A nanobody against a Planctomycetota glucosamine/galactosamine-6-phosphate isomerase domain

The starting design is a 123-residue nanobody that sits with all three CDRs against a patch of helices and loops on a glucosamine/galactosamine-6-phosphate isomerase domain-containing protein from Planctomycetota. All structures and binding effects here are computed, not measured.

Target sequence: MNVRRFDQIAALEEAVVGLLREHFEISLPGPHAVMLTGGRTPLGVYGRLADAPARPDDRLHVLVSDERHVPLGSPENNFGRIQPMIAAMGVDGARVMRVHTELGVEAAADRYHRELGRFLEGGGQITLGILGLGADGHVASLFSADDVAGGKGRYALAVRRGDGVDRVSVTRDLILKVARLVFVVAGAEKAEIAGKLADDPRSTTAGQVVEGVARVELWFSR

Starting design: QVQLQESGGGLVQAGGSLRLSCTTSGLTISTYLLSWFRQAPGEEREFVGAINGASGSTDYADSVKGRFTISRDNAKNTFYLQMNSLKTEDTAVYYCAALNLFTGDISLSSYYWGQGTQVTVSS

In silico complex, binder last:
């Protein structure tokens, strides 16, 4: 796995701003997309890009790796936190592929699965995905081998949680459609799991999920 | 220099309506989660509802769903709480609050807070 280390979180954020701007501004003849994720580190990046937005072509789509099954107005909703950047870029609502958390969690997952499928069947290309990494090694909202197996043959699935907040996650099948994946990982508490992903990716759910993607990178700051 | 100020509180009979305003300065409301909380005497501050300043999407506590509505006016840097079908249990000090959409810390200490306005619902 290609590993890039940063001395400070601010340097990592600056690099991710550049990465996202580059891919938002790719001009392609057909539909194309960037997969975004929630979390503390990407939020700083989204704020900077909301203030100084990229200028995409009229075919750029955005999607999210996962969503908490809570209302859009909740501070825990990933898309609600990402949307100021998307709005600043002028991405039309028809090109925003979000989880509709106003539905029940299974219906929301089914709708997201169908929308992602239509995008891909229409020739859509996901040029970049950014992902977080859980301290337990999870990616998106795929916490276990059962979650990964349950997503086979689908692009999105509902994930039931014992902590009371259910999720909708993209699956391994969707992630395998992404041309370039970059794990964006920050904090001393993530150092051990980042090392496992880099050196023994199959020991982590994240490494198992991304196995087979042509270009996978880990961008890490302590 | 961020400041939030509530207005429009007062005394109202049960079944009545009241509209609260929160005027903001030092922030751009379109990049904030704009919230209302309330606190009755001897109780902890409780969430009432929120509007995402960017999307206009809302979330409400179950106790107020269908009765309360949050809206915003970006040109005036102001957001509102419309309270209908008021009940005596709605009596509280109401606070407006704002959370930056890009902060990772969503604890109550990360919010900017107004000073509060009293709403009293008489039977």
């Amino acid at each position: 796995m290609n590993v890039r280390r940063f001395d400070q979180i601010a340097a990592l954020e600056e690099a991710v701003v550049g990465l996202l701007r580059e891919h938002f501004e790719i001009s392609l003849p057909g539909p194309h997309a960037v997969m975004l994720t929630g979390g503390r580190t990407p939020l700083g990046v989204y704020g900077r890009l909301a203030d100084a937005p990229a200028r995409p072509d009229d075919r750029l789509h955005v999607l999210v790796s996962d969503e908490r099954h809570v209302p859009l107005g909740s501070p825990e909703n990933n898309f609600g936190r990402i949307q100021p950047m998307i709005a600043a870029m002028g991405v039309d609502g028809a090109r925003v592929m979000r989880v509709h958390t106003e539905l029940g969690v299974e219906a929301a997952a089914d709708r997201y699965h169908r929308e992602l499928g239509r995008f891909l069947e229409g020739g859509g290309q996901i040029t970049l995905g950014i992902l977080g990494l859980g301290a337990d090694g999870h990616v998106a909202s795929l916490f276990s081998a059962d979650d990964v197996a349950g997503g086979k043959g689908r692009y999105a699935l509902a994930v039931r949680r014992g902590d009371g907040v259910d999720r909708v996650s993209v699956t391994r099948d969707l992630i395998l459609k992404v041309a370039r994946l970059v794990f964006v990982v920050a904090g001393a508490e993530k150092a051990e799991i980042a090392g496992k992903l880099a050196d023994d990716p199959r020991s982590t759910t994240a490494g198992q999920v991304v196995e087979g993607v042509a270009r996978v990178e880990l961008w890490f700051s302590r | 220099q961020v400041q939030l100020q509530e207005s429009g509180g007062g005394l109202v009979q049960a079944g009545g309506s009241l509209r609260l305003s929160c005027t903001t300065s030092g922030l751009t409301i379109s990049t904030y989660l704009l919230s209302w909380f309330r606190q009755a005497p001897g109780e902890e501050r409780e969430f009432v509802g929120a509007i995402n300043g960017a999307s206009g999407s809302t979330d409400y506590a179950d106790s107020v769903k269908g009765r309360f509505t949050i809206s915003r006016d970006n040109a005036k840097n102001t957001f509102y709480l419309q309270m209908n079908s008021l009940k005596t249990e709605d009596t509280a000090v109401y606070y407006c609050a704002a959370l930056n959409l890009f902060t990772g810390d969503i604890s109550l200490s990360s919010y900017y807070w107004g000073q509060g306005t009293q709403v009293t619902v008489s039977s």

Numbering runs sequentially along each chain, without an antibody scheme. In CDR3, F102 lies against the target's helical residues Y46, G47, A50 and P84. Its neighbours L101 and T103 make backbone hydrogen bonds to target R81; L101 also touches target P84, and I106 rests on target P75. In CDR2, N52 hydrogen-bonds to the backbone of target G80, while A54 meets target P84, S57 target L72, and D59 target P71 and G73. From CDR1, L33 covers target G73 and P75.

The L101V+F102N mutant makes a far weaker predicted interaction than the starting design. It has no reliable pose, so the new contacts are unknown. Trading a phenyl ring for a small amide probably costs nonpolar packing against the helices, but the shorter side chain at 101 could also contribute.

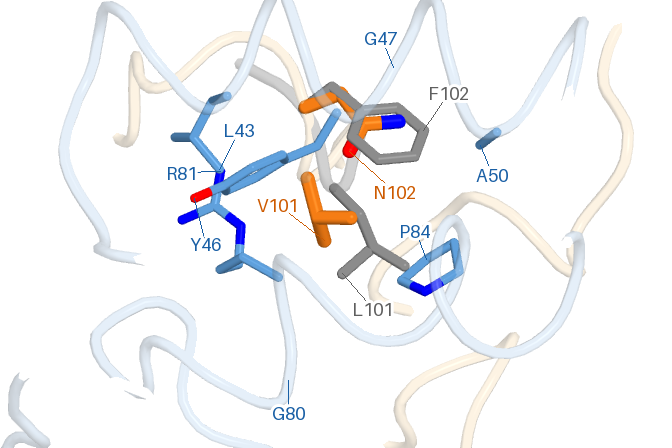
L101V+F102N overlaid on the earlier pose near target Y46, R81 and P84, with old side chains gray, new ones orange and target residues blue. These views use one predicted model apiece and draw its polar contacts as dashes; the discussion ignores those that don't recur across predictions.

F102H against the running best gives a large predicted advantage to the running best. Position 102 now changes alone, and again the binder cannot be placed with confidence. Histidine keeps a flat ring but is smaller and more polar, suggesting that the surface around target Y46, G47 and P84 needs a substantial hydrophobic partner.

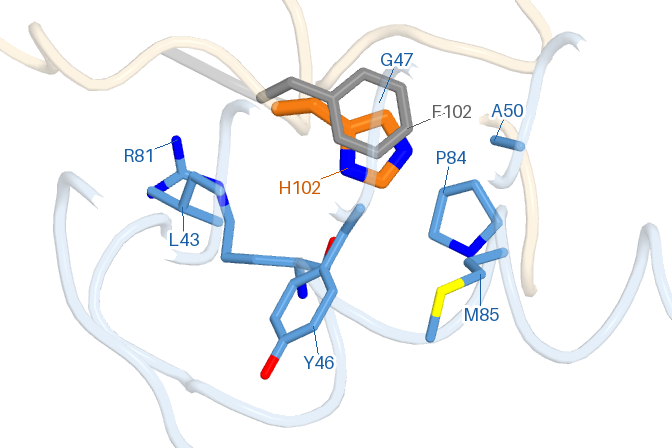
F102H overlaid on the earlier pose near target Y46, G47, A50 and P84.

T58V is likely a wash and is not kept. Threonine only grazes target P71 and G73, and the similarly shaped valine grazes G73. The hydroxyl apparently contributes little.

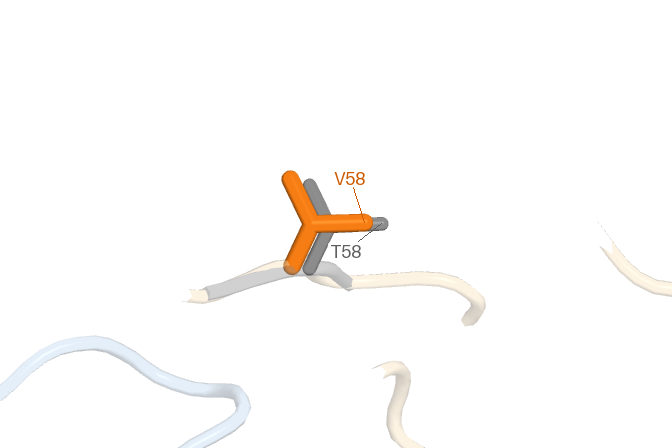
T58V, with no target residue near enough to draw.

S55E leaves the nanobody a much weaker predicted binder. Serine just brushes target Q83, whereas the mutant has no dependable pose. A longer, charged side chain may be hard to accommodate, though so light a contact does not explain the size of the loss.

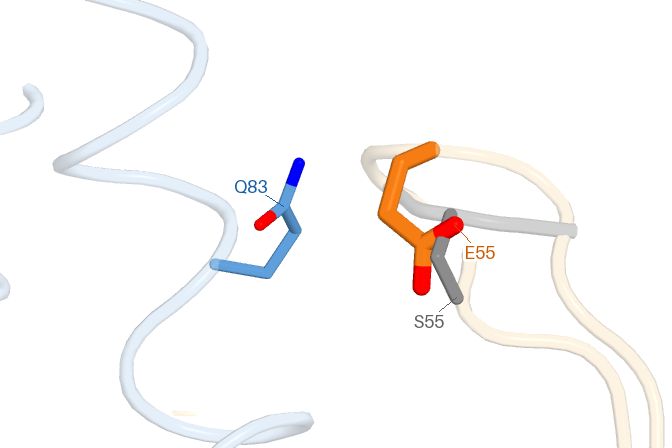
S55E beside target Q83.

Compared with the running best, L101F+F102L is computed to bind far worse. No trustworthy pose emerges. Both positions stay hydrophobic, so shape presumably matters too: leucine may cover the surface at target Y46 poorly, or a ring at 101 may disturb the backbone hydrogen bond to target R81.

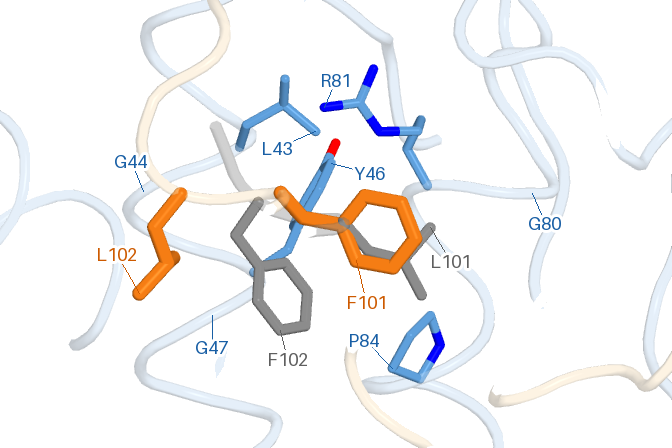
L101F+F102L overlaid on the earlier pose near target Y46, G47, R81 and P84.

N52S weakens predicted affinity for the target. Asparagine hydrogen-bonds to the backbone of target G80, while serine makes no lasting contact. Its hydroxyl probably cannot reach as far as the amide does.

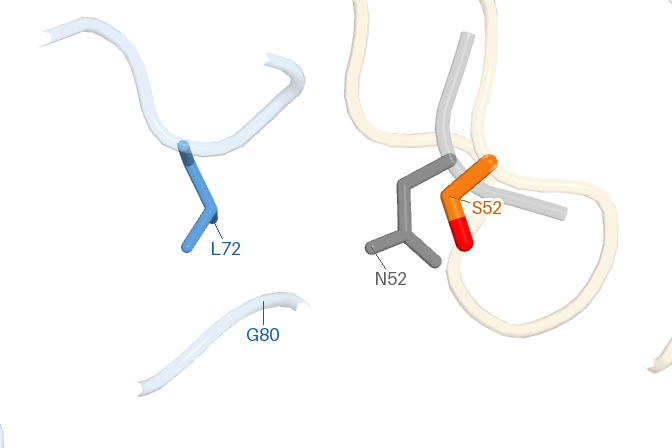
N52S near target L72 and G80.

The modelled interaction of T58S+I106M loses a great deal of strength against the running best, and its placement is uncertain. Position 58 hardly meets the target and tolerates valine, so suspicion falls on replacing the branched isoleucine on target P75 with flexible methionine. Neither substitution is tested alone, however.

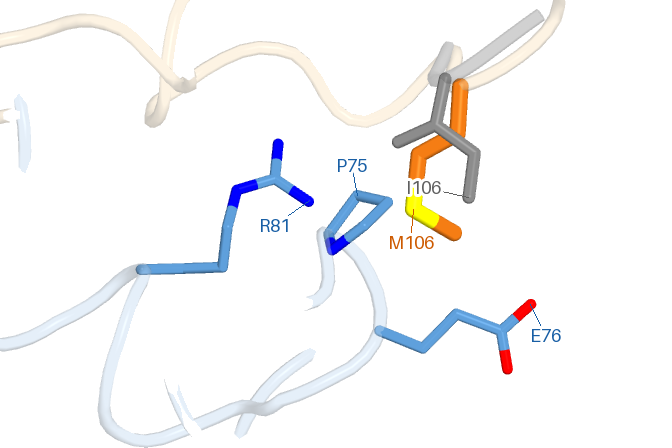
I106M near target P75, E76 and R81.

S57Y against the running best puts the predicted advantage with the mutant. Tyrosine keeps serine's contact with target L72 and extends to target F79. The added hydrophobic packing plausibly outweighs the contact that binder L33 loses with target G73. S57Y is carried forward.

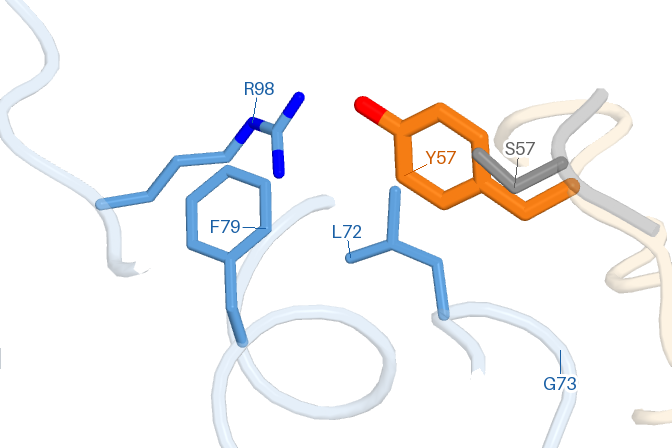
S57Y near target L72, G73, F79 and R98.

Y57V is likely a major setback. Valine still lies against target L72 but no longer meets target F79. Serine also stops at L72, which suggests that the ring's reach matters more than nonpolar character alone. Tyrosine stays.

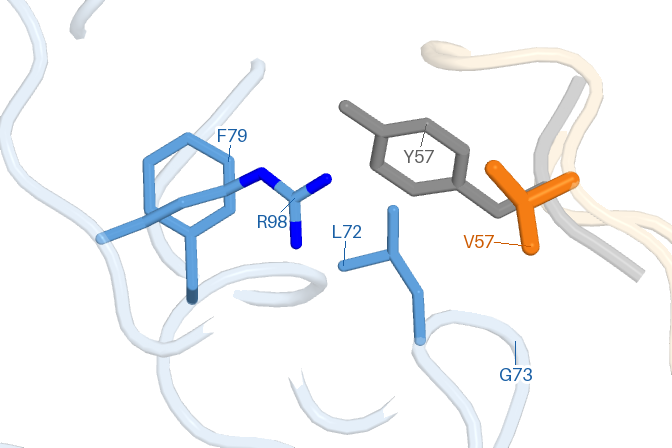
Y57V near target L72, G73, F79 and R98.

L33Y+L101F is expected to leave a far weaker binder. In the running best, L33 rests on target P75 and L101 makes its backbone hydrogen bond to target R81; the mutant has no convincing pose. Either ring might crowd a space that fits leucine, and their effects cannot be separated.

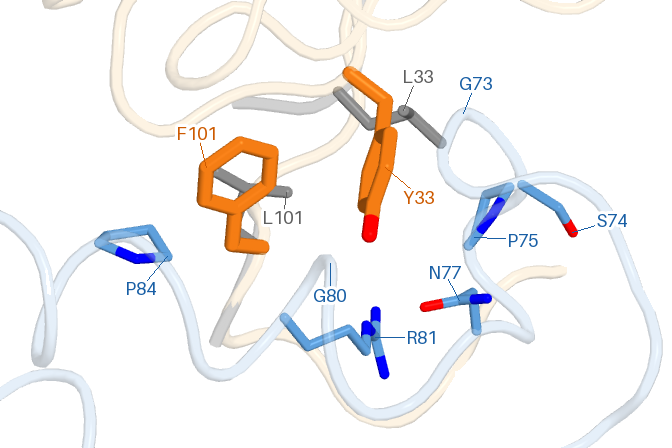
L33Y+L101F near target G73, P75, R81 and P84.

Set against the running best, Y57I+L101Y is judged far worse in predicted binding, with no reliable pose to inspect. Isoleucine may fall short of target F79, as valine does. Tyrosine at 101 might also disrupt the backbone's approach to target R81, but that position has changed only alongside others.

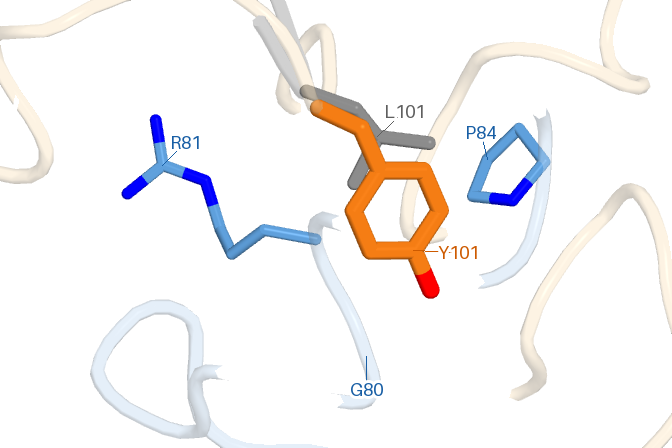
L101Y near target G80, R81 and P84.

T31R improves predicted affinity. Threonine at this CDR1 position has no persistent target contact, whereas arginine forms a salt bridge with target D51. Its length and positive charge appear to extend the interface along the helix that binder F102 already touches. T31R joins S57Y in the running best.

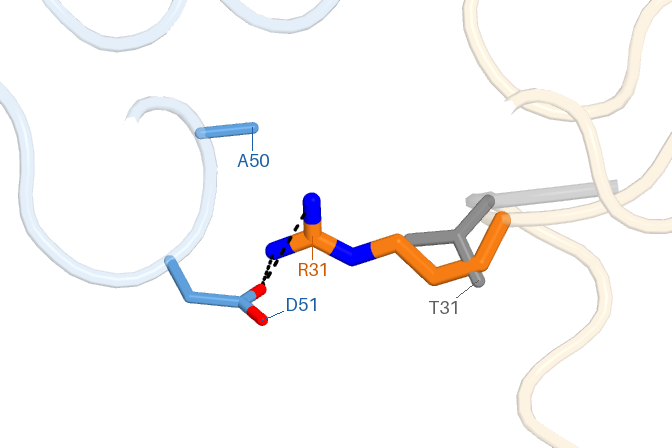
T31R near target A50 and D51.

The computed interaction of L99F+I106T gains strength over the running best. Leucine at 99 only skims target P75, while phenylalanine presses against target P75 and R81, both good partners for an aromatic face. Threonine at 106 retains isoleucine's contact with target P75 and adds packing and a hydrogen bond to target E76. Elsewhere, binder L33 regains target G73 and binder S55 and Y57 settle against target Q83, although binder N100 loses a backbone hydrogen bond to target R81. Either substitution could account for the gain, and both are kept.

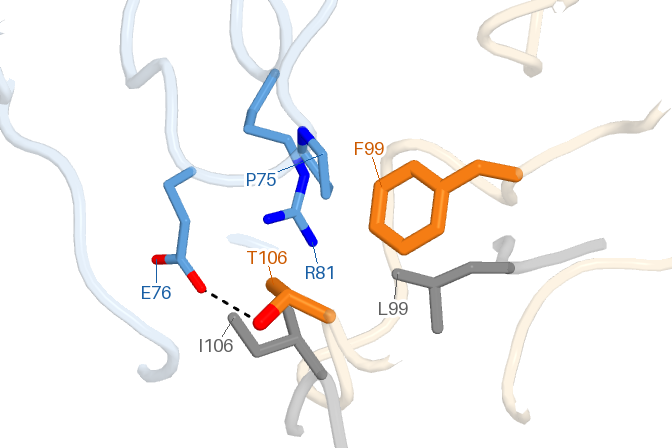
L99F+I106T near target P75, E76 and R81.

L33I+G104A against the running best leaves the running best well ahead in predicted binding. Isoleucine keeps leucine's contact with target G73. Alanine rests on target R40, where glycine only brushes target R40, L43 and R81. Binder D59, however, loses both its packing on target G73 and its hydrogen bond to that backbone. Either the altered branching or the added methyl may shift the binder enough to loosen that hold.

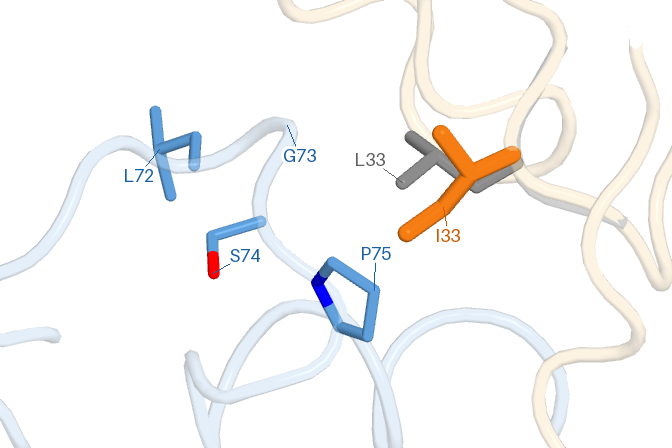
L33I near target L72, G73, S74 and P75.

D59N is likely a large setback. Aspartate lies against target G73 and hydrogen-bonds to its backbone; asparagine gives up both and touches target P71 instead. The two are nearly the same size, so the carboxylate probably matters, perhaps as the better acceptor for a backbone NH.

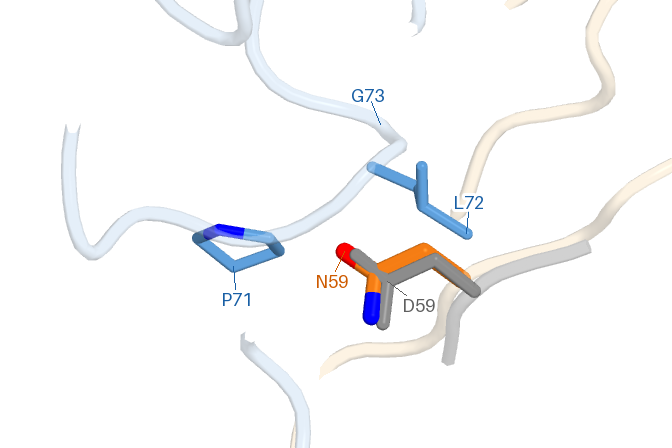
D59N near target P71, L72 and G73.

The best design overall is T31R+S57Y+L99F+I106T, which has a confidently modelled interface and is predicted to bind far better than the start.

Final design: QVQLQESGGGLVQAGGSLRLSCTTSGLTISRYLLSWFRQAPGEEREFVGAINGASGYTDYADSVKGRFTISRDNAKNTFYLQMNSLKTEDTAVYYCAAFNLFTGDTSLSSYYWGQGTQVTVSS

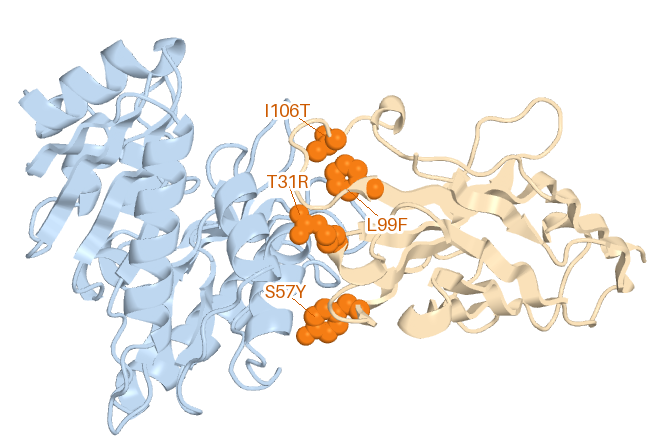
The final complex, with the target pale blue, the binder pale orange and the side chains of T31R+S57Y+L99F+I106T as orange spheres.

For this target, the predictions favor aromatic packing supported by well-placed polar groups. They favor phenylalanine at binder position 102 against target Y46, G47 and P84, and tyrosine at 57 spanning target L72 and F79. The preferred polar residues are arginine at 31 for target D51, asparagine at 52 for the target G80 backbone, and aspartate at 59 for the target G73 backbone. Binder F99 and T106 are favored as a pair around target P75, E76 and R81, with the backbone hydrogen bonds from binder L101 and T103 to target R81 preserved.

The predictions argue against a smaller, more polar side chain at 102, short ones at 52 or 57, glutamate at 55, and a neutral amide at 59. Keeping binder L33, L101 and G104 is also prudent, though the evidence there comes only from paired substitutions.